Designing a minibinder against an actinomycete polyketide cyclase

A tryptophan sits on one strand of our target, a polyketide cyclase from Actinomycetes, with threonines and charged residues around it. The site also takes in a helical stretch offering leucine, valine and phenylalanine. Against this surface we set a 68-residue minibinder with four strands. Every structure and outcome here is a prediction, with no affinity measurement behind it.

Here is the target: MVDRDTRGTIGDVDRLLRFVLGPGRLPEWIRASLAAKDTLLVEEGLTGTVTYRGFRAPGRYSSWRKETVTGAIAIAPDRLVVWAGHFRHIDVPLTHPVRGTVEVRAERPDRVCFAYDAGATNPERAGRVEVRLRTAQAERIAHLLTRPGPPGSGRP

And here is our starting binder: QGLLVIVILLRRRYDRRRGIHRRQYLVVIYDDDDDESFIQYVYITIDYDDDGNILSMRVRSYYYKLPQ

Modelled complex:
């Protein structure tokens, strides 16, 4: 069965998938703020997932939800940025105590996981969020993020 | 393992008097490249004008965890 209308909507299909999965890019204003000389790693267009567990926000609750996304990772000497789908999931200074609320693991040589408590950066939220992105640099990313200070620890 | 994405046009309507096109899509995402394999059904309704500007977009998603 051939659908003529589908053929005339090829551009719409691309836009639809980008909307569903996200653009997989850092916004221009973030890229501009990450001066190229200071950036240790930038990866965009990464396929992955976001898992929400016990997620709560004003007027919203989800015991479990998982979405396929495209995402982006940027690491600078004092900054970690992780975008997935349409959201800035993580944007933290590496020396700030909030860094200790973000767990980073190379689950496989080609997959990195960023896990965080939604309430750690927004007191109106609760629950656990896991951002998993496919990248050949998973082990390097995990390594870079364990050097600047105590991993997963917010010392008083 | 892998990711499978299927896009299906379910319905197309055109309100000629208002110049509004409506399309309804189903996007099926099957992902078993994780500890929690899942399937996602995303129903999307898009209204757009004759110039191609998106006037509205409504999304409804269903998620099903699959056995490993």
């Amino acid at each position: 069965m051939v659908d003529r209308d589908t053929r005339g909507t090829i551009g719409d299909v691309d836009r639809l998938l980008r909307f569903v999965l996200g653009p997989g890019r850092l916004p221009e204003w973030i890229r501009a703020s990450l001066a190229a000389k200071d950036t240790l790693l930038v990866e965009e267009g990464l396929t992955g997932t976001v898992t929400y567990r016990g997620f709560r926000a004003p007027g919203r609750y989800s015991s479990w939800r998982k979405e396929t996304v495209t995402g982006a990772i940027a690491i600078a000497p004092d900054r970690l940025v992780v975008w997935a789908g349409h959201f800035r999931h993580i944007d933290v200074p590496l020396t700030h105590p909030v860094r200790g609320t973000v767990e980073v693991r190379a689950e496989r040589p080609d997959r990195v996981c960023f896990a965080y408590d939604a309430g750690a950066t927004n007191p109106e939220r609760a629950g656990r969020v896991e951002v998993r992105l496919r990248t050949a640099q998973a082990e390097r990313i995990a390594h870079l993020l364990t050097r600047p200070g105590p991993p997963g620890s917010g010392r008083p | 393992q892998g990711l499978l994405v299927i896009v299906i046009l379910l319905r197309r309507r055109y309100d000629r008097r208002r110049g509004i096109h409506r399309r309804q899509y189903l996007v099926v995402i099957y992902d078993d490249d994780d500890d929690e394999s899942f399937i996602q059904y995303v129903y999307i309704t898009i209204d757009y004008d004759d110039d191609g500007n998106i006037l509205s977009m409504r999304v409804r998603s269903y998620y099903y965890k699959l056995p490993q």

The tryptophan is target W64. The binder's E36, F38, Q40 and Y63 lie along the target strand running from there to T68, while the binder's Y25, V42, I44 and M57 cover the helical patch around target L16, F19 and V20. We compare each candidate with the current lead, initially this starting design, and every replacement is in the binder.

1. We begin with R23Y and M57I, which give a better predicted binder. On the second strand, R23 only grazes target T9, and tyrosine finds no lasting partner. On the fourth, isoleucine rests on target F19 as methionine does. Binder Q40 also settles against target E67, but the contacts offer no clear explanation. Both replacements go forward.

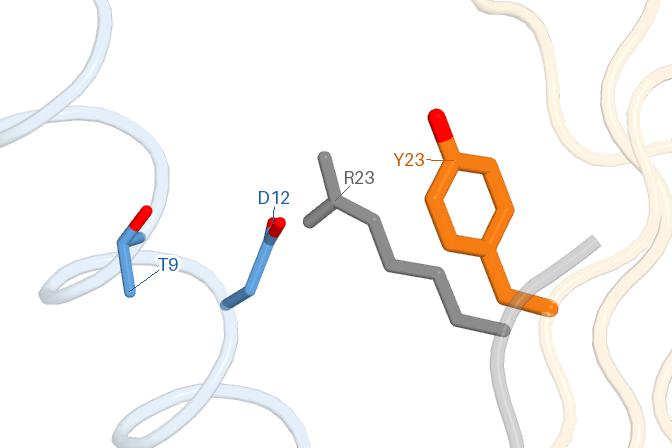
R23Y near target T9 and D12, with the old side chain in gray, the new one in orange and target residues in blue. These views use one predicted model apiece and draw its polar contacts as dashes; only those that persist from model to model count as bonds in the text.

2. With Y25F and F38W, the candidate is a far poorer predicted binder. In the current lead, Y25 lies on target L16, and F38, on the third strand, nestles among target T49, W64, K66, E67 and T68. The candidate cannot be placed reliably. Tryptophan may be too bulky there, though the missing tyrosine hydroxyl could also matter.

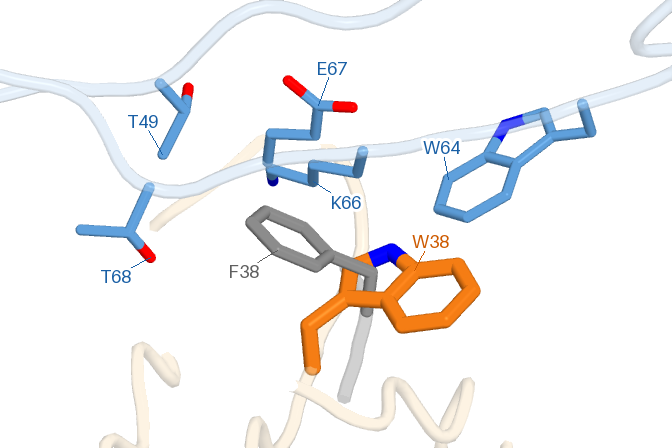
F38W among target T49, W64, K66, E67 and T68.

3. Pairing D31L with E36Y makes a poorer predicted binder. Binder D31 hydrogen-bonds to target T68, while the loop residue E36 forms a salt bridge with target R53 and hydrogen bonds with W64 and K66. The new arrangement is uncertain, but removing two acids plausibly weakens the match to this basic surface.

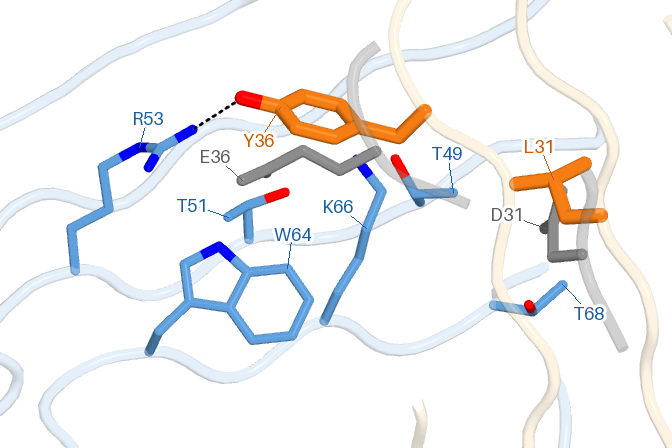
E36Y and D31L with target R53, W64, K66 and T68.

4. Next come Q40H and I57V, and the result is a poorer predicted binder. Q40, on the third strand, lies against target E67 and hydrogen-bonds to the backbone of T68; binder I57 touches target F19. Histidine might miss that bond and valine might fall short, but we have no dependable model of this complex to check.

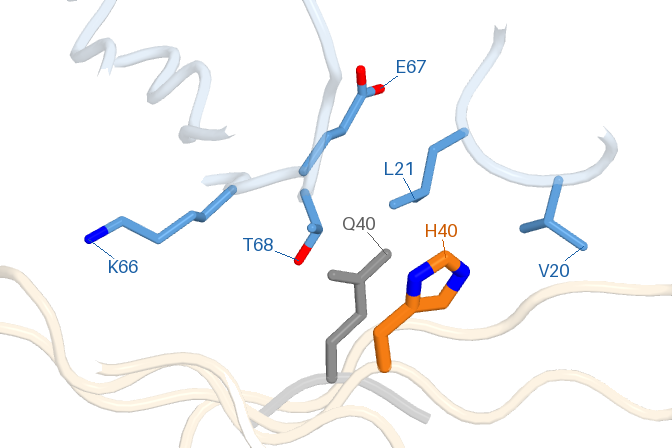
Q40H beside target K66, E67 and T68.

5. The candidate carrying D31N and K65F is a poorer predicted binder. Asparagine keeps the hydrogen bond to target T68, and phenylalanine, like lysine, leans on target W64. Nearby, binder E36 trades its salt bridge with target R53 for one with K66 and loses its backbone hydrogen bond. The cost may therefore be indirect.

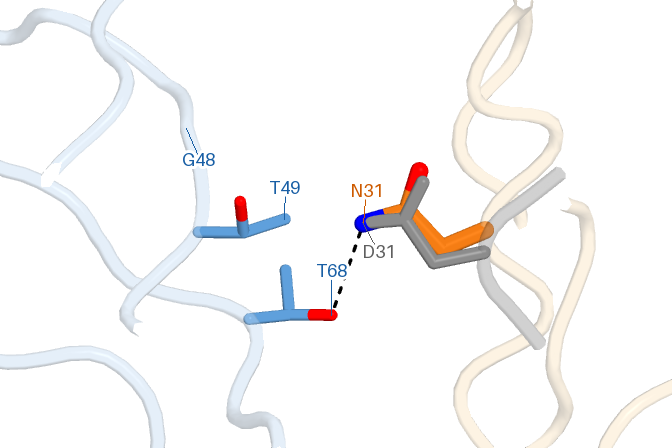
D31N near target G48, T49 and T68.

6. Now take I46E, I57M and V59R: together they yield a far better predicted binder. On the third strand, an isoleucine that hardly reaches target L16 becomes a glutamate paired with target R15. On the fourth, methionine returns to target F19, while arginine keeps valine's contact with F19 and adds hydrogen bonds to the backbone of F19 and V20. Its long stem can pack while its tip donates to carbonyls, which may explain part of the gain. All three enter the current lead.

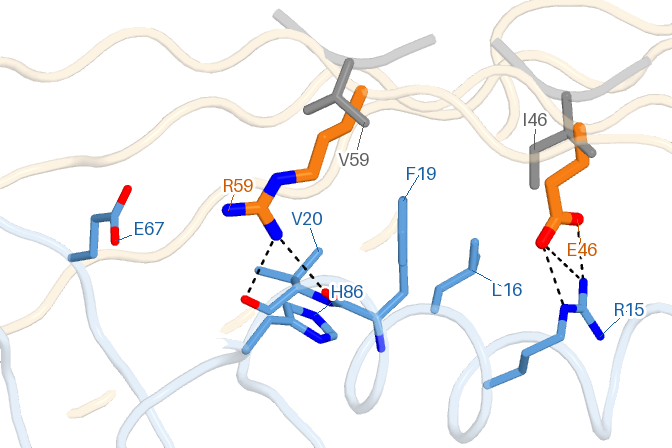
V59R and I46E with target R15, L16, F19 and V20.

7. E46F with Y63F leaves us a poorer predicted binder. Phenylalanine at 46 gives up the salt bridge to target R15 for a glancing contact. At 63, on the fourth strand, the ring still lies on target R65 and E67 but has no hydroxyl to bond with E67. These polar links disappear together, so we cannot divide the cost.

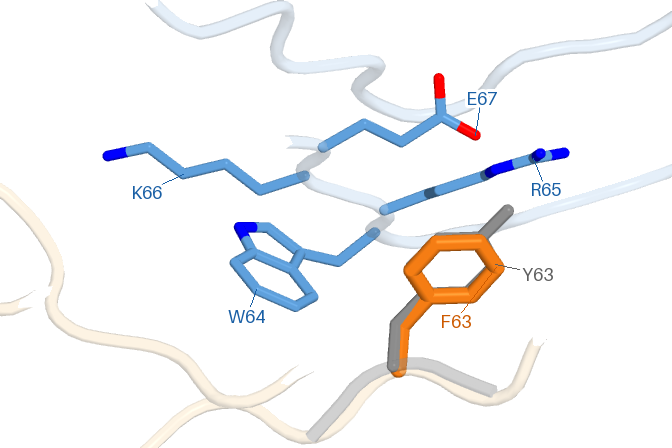
Y63F beside target W64, R65, K66 and E67.

8. Introduce D34M and M57E, and we have a far poorer predicted binder. In the current lead, the loop residue D34 pairs with target R108, and M57 covers target F19. No trustworthy placement emerges for the candidate. A charge against that aromatic ring seems unfavorable, and methionine cannot supply the loop's salt bridge.

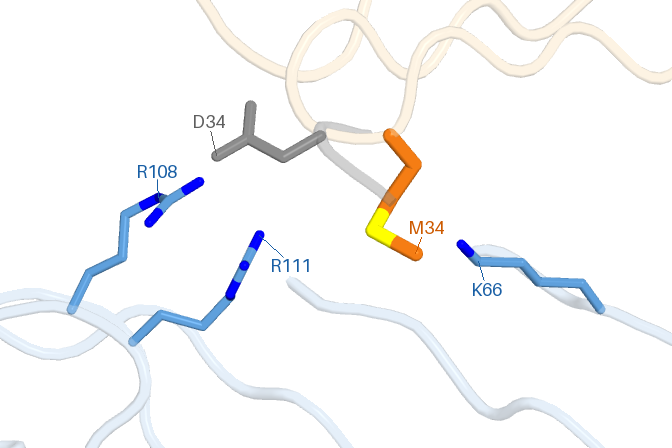
D34M, overlaid on the earlier design's pose, near target K66, R108 and R111.

9. V5I and Y23R produce a better predicted binder. On the first strand, valine scarcely reaches target L17, whereas the larger isoleucine packs against it. Position 23 goes from having no steady partner to holding arginine near target R15, a like charge with no obvious benefit. Binder V7 also gains contact with target V13, and binder R12 pairs with target D5, so a closer fit of the first strand may be responsible. This becomes the current lead.

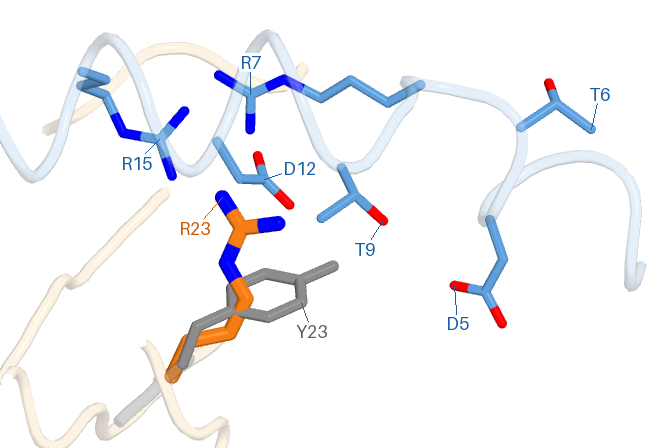
Y23R near target D5, T9, D12 and R15.

10. Combining D35W, F38Y and Q40Y gives a far poorer predicted binder. Loop position 35 has no stable contact before or after. Tyrosine at 38 keeps target W64 and K66 but loses T49, E67 and T68, and tyrosine at 40 loses the bond to the T68 backbone. This stretch may have little room for larger side chains.

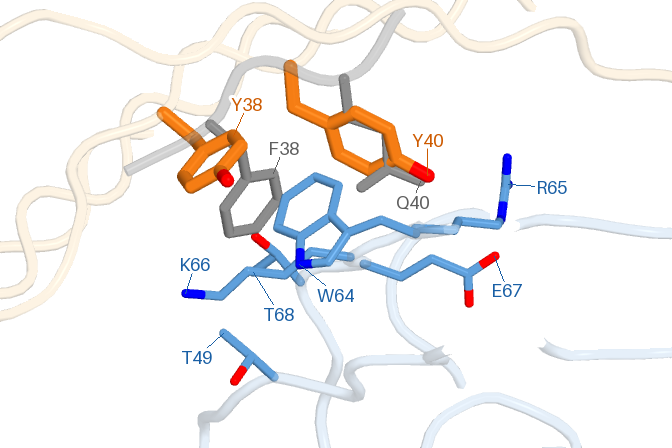
F38Y and Q40Y with target T49 and the stretch from W64 to T68.

11. With L3T, R12Y and Q40Y, we get a far poorer predicted binder. The binder shifts, position 3 moves from target T68 to V13, and position 12 loses its salt bridge to target D5. Tyrosine at 40 lies on target E67 and T68 but again lacks glutamine's backbone bond. That shared loss is suggestive, although Q40Y never appears alone.

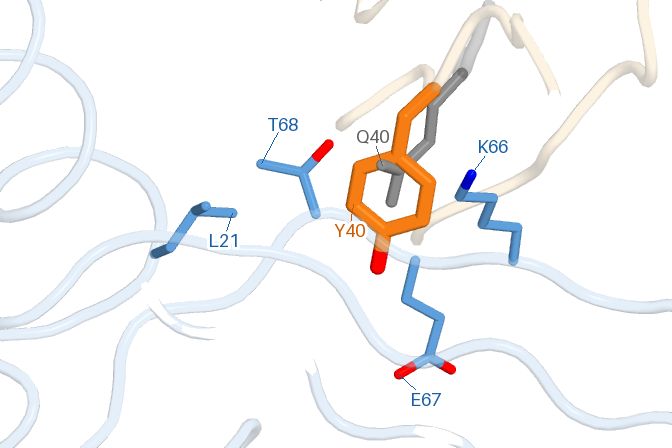
Q40Y beside target L21, K66, E67 and T68.

12. I5N plus Y63K is a far poorer predicted binder. Asparagine still meets target L17, but sets a polar amide against a hydrocarbon. Lysine at 63 merely skims target R65, K66 and E67, where tyrosine supplies both packing and a hydrogen bond. Either mismatch could contribute, as could binder E36 parting from target R53.

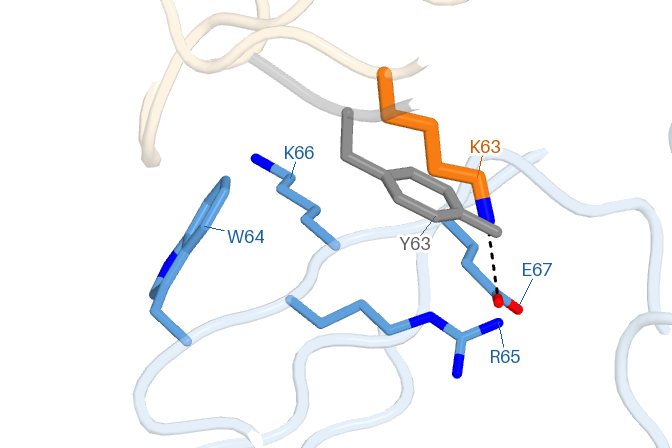
Y63K alongside target W64, R65, K66 and E67.

13. After D34P and Y64R, the candidate is a comparable predicted binder. Proline rests against target R108 in place of aspartate's salt bridge, and binder position 64 only brushes the target tryptophan with either side chain. The charge at 34 thus looks dispensable here. We keep the current lead.

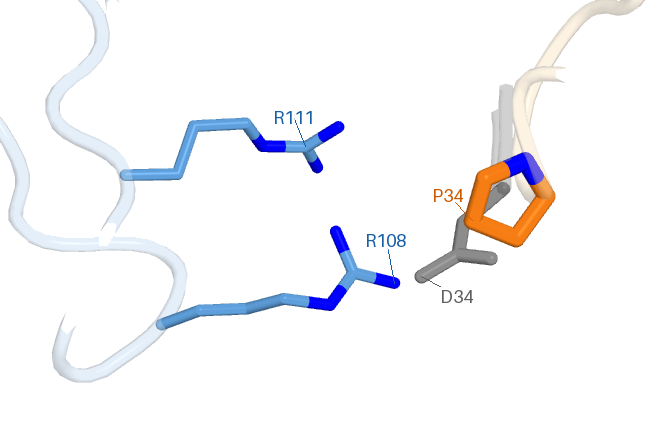
D34P near target R108 and R111.

14. D34E and E36I, both in the same loop, make a poorer predicted binder. Glutamate at 34 exchanges target R108 for salt bridges with R111 and R132. Isoleucine at 36 loses the links to target R53, W64 and K66, and binder F38 slips off target W64 and T68. Since position 34 appears tolerant, losing E36 is the likelier cause.

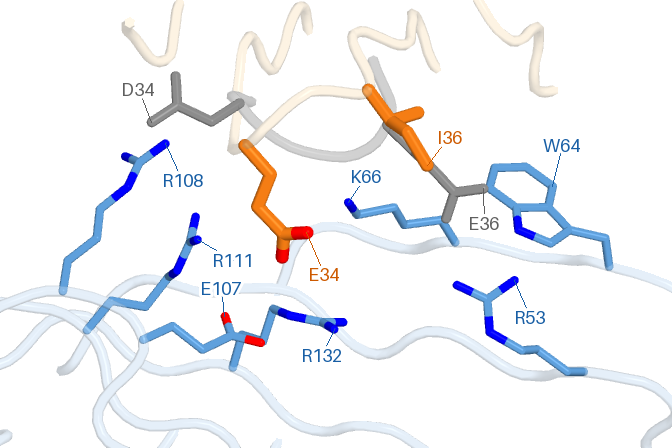
D34E and E36I with target R53, W64, K66, R108, R111 and R132.

15. Here we have V7F, R23D and M57Q, a far poorer predicted binder. The binder shifts, with position 7 leaving target V13 for L16 and V20. Aspartate at 23 removes the like charge near target R15 but finds no partner, and glutamine at 57 largely loses methionine's hold on target R15 and F19. Added bulk and polarity probably disturb the fit to the helical patch.

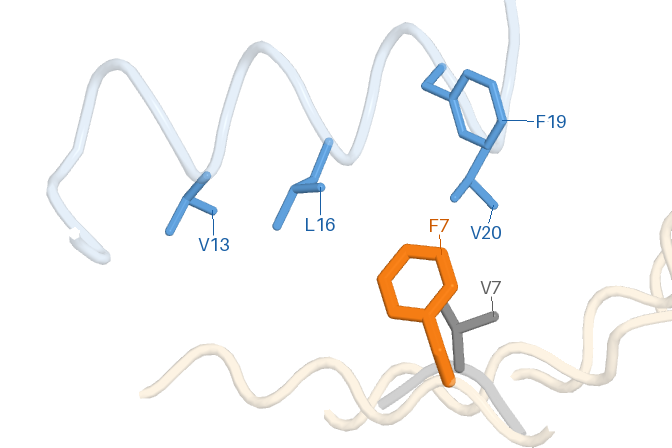
V7F among target V13, L16, F19 and V20.

16. R59Y together with Y63K gives a far poorer predicted binder. Tyrosine at 59 stays on target F19 but forfeits the hydrogen bonds to the backbone of F19 and V20. Lysine at 63 reaches the backbone of target K66 while abandoning R65 and E67. The new bond apparently cannot offset what is lost.

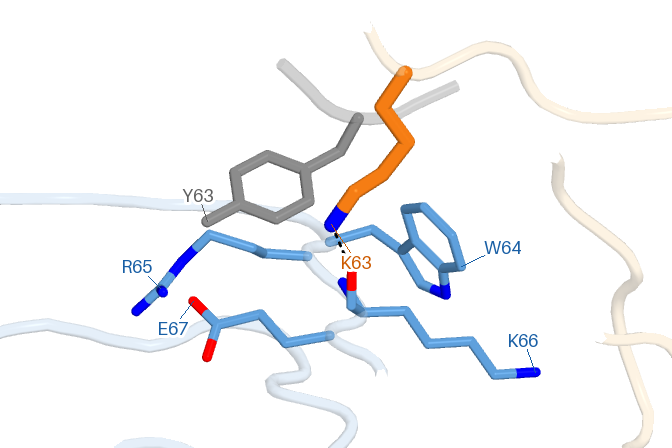
Y63K with the target strand from W64 to E67.

17. The replacements L3I, V27I and I44V leave a predicted binder of about equal standing. Position 3 loosens its contact with target T68, position 27 stays on target V20, and position 44 still meets target L16 and F19. Modest exchanges among aliphatic side chains seem acceptable here, but none goes forward.

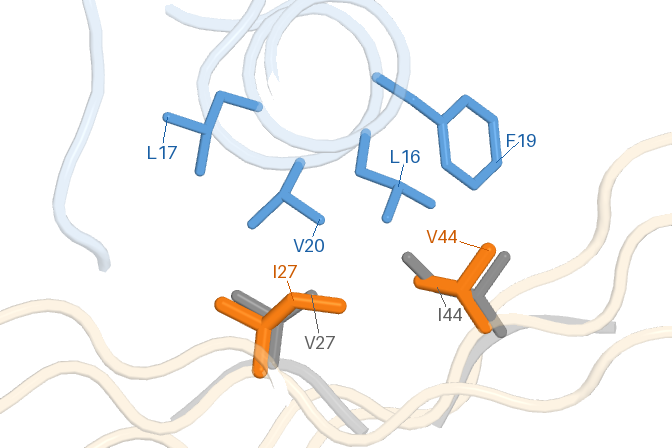
I44V and V27I near target L16, L17, F19 and V20.

18. Put L3S with R59Y, and the candidate is a far poorer predicted binder. The small serine hardly reaches target T68, where leucine packs. Tyrosine again touches target F19 without arginine's backbone bonds. Both R59Y candidates fare badly, which supports a role for those bonds, though each carries a second replacement.

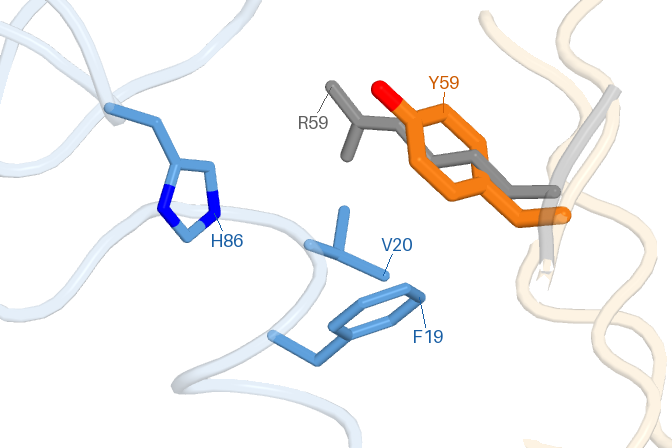
R59Y beside target F19, V20 and H86.

19. I44V and E46A yield a predicted binder on a par with the current lead, which stays. Valine preserves the packing on target L16 and F19, while alanine drops the salt bridge to target R15. That bridge therefore seems optional, pointing indirectly to V59R for the gain in candidate 6 and perhaps to Y63F for the loss in candidate 7.

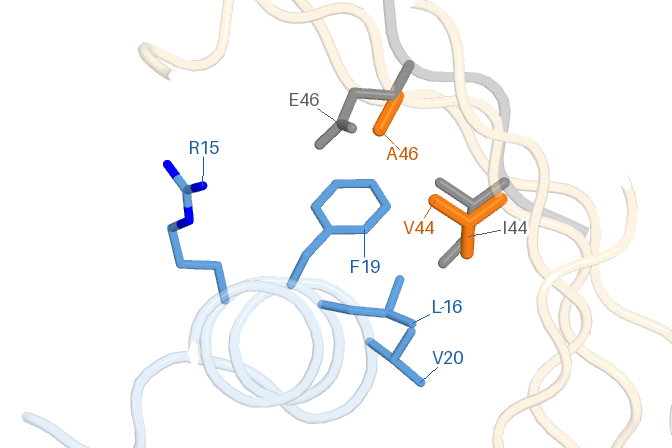
I44V and E46A with target R15, L16, F19 and V20.

The best design overall is candidate 9, a far better predicted binder than the start, with a confidently modelled interface. It differs from the start by V5I, I46E and V59R, since positions 23 and 57 have returned to their original residues.

Here is its sequence: QGLLIIVILLRRRYDRRRGIHRRQYLVVIYDDDDDESFIQYVYITEDYDDDGNILSMRRRSYYYKLPQ

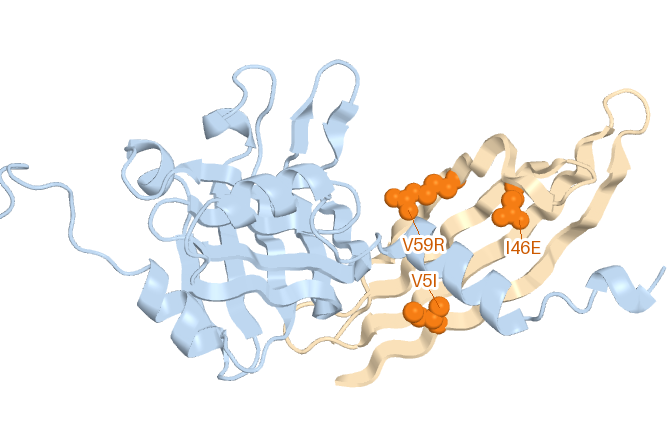
The final complex, with the target in pale blue, the binder in pale orange and side chains that differ from the start as orange spheres.

So what does this target want? Our replacements come in groups, so the lessons for single positions are inferences. Over the target's helical patch, the predictions favor moderately sized hydrophobic side chains at binder positions 5, 7, 27, 44 and 57, with arginine at 59 to reach the backbone of target F19 and V20. Along the target's W64 strand, they favor the binder's F38 and an aliphatic residue at 3 for packing, D31, Q40 and Y63 for hydrogen bonds, and E36 to pair with target R53.

The salt bridges from binder positions 34 and 46 appear negotiable. What the predictions discourage is larger rings at 7, 38 and 40, polar residues at 3, 5 and 57, and replacements at 36, 59 or 63 that give up the existing hydrogen bonds, even when some packing survives.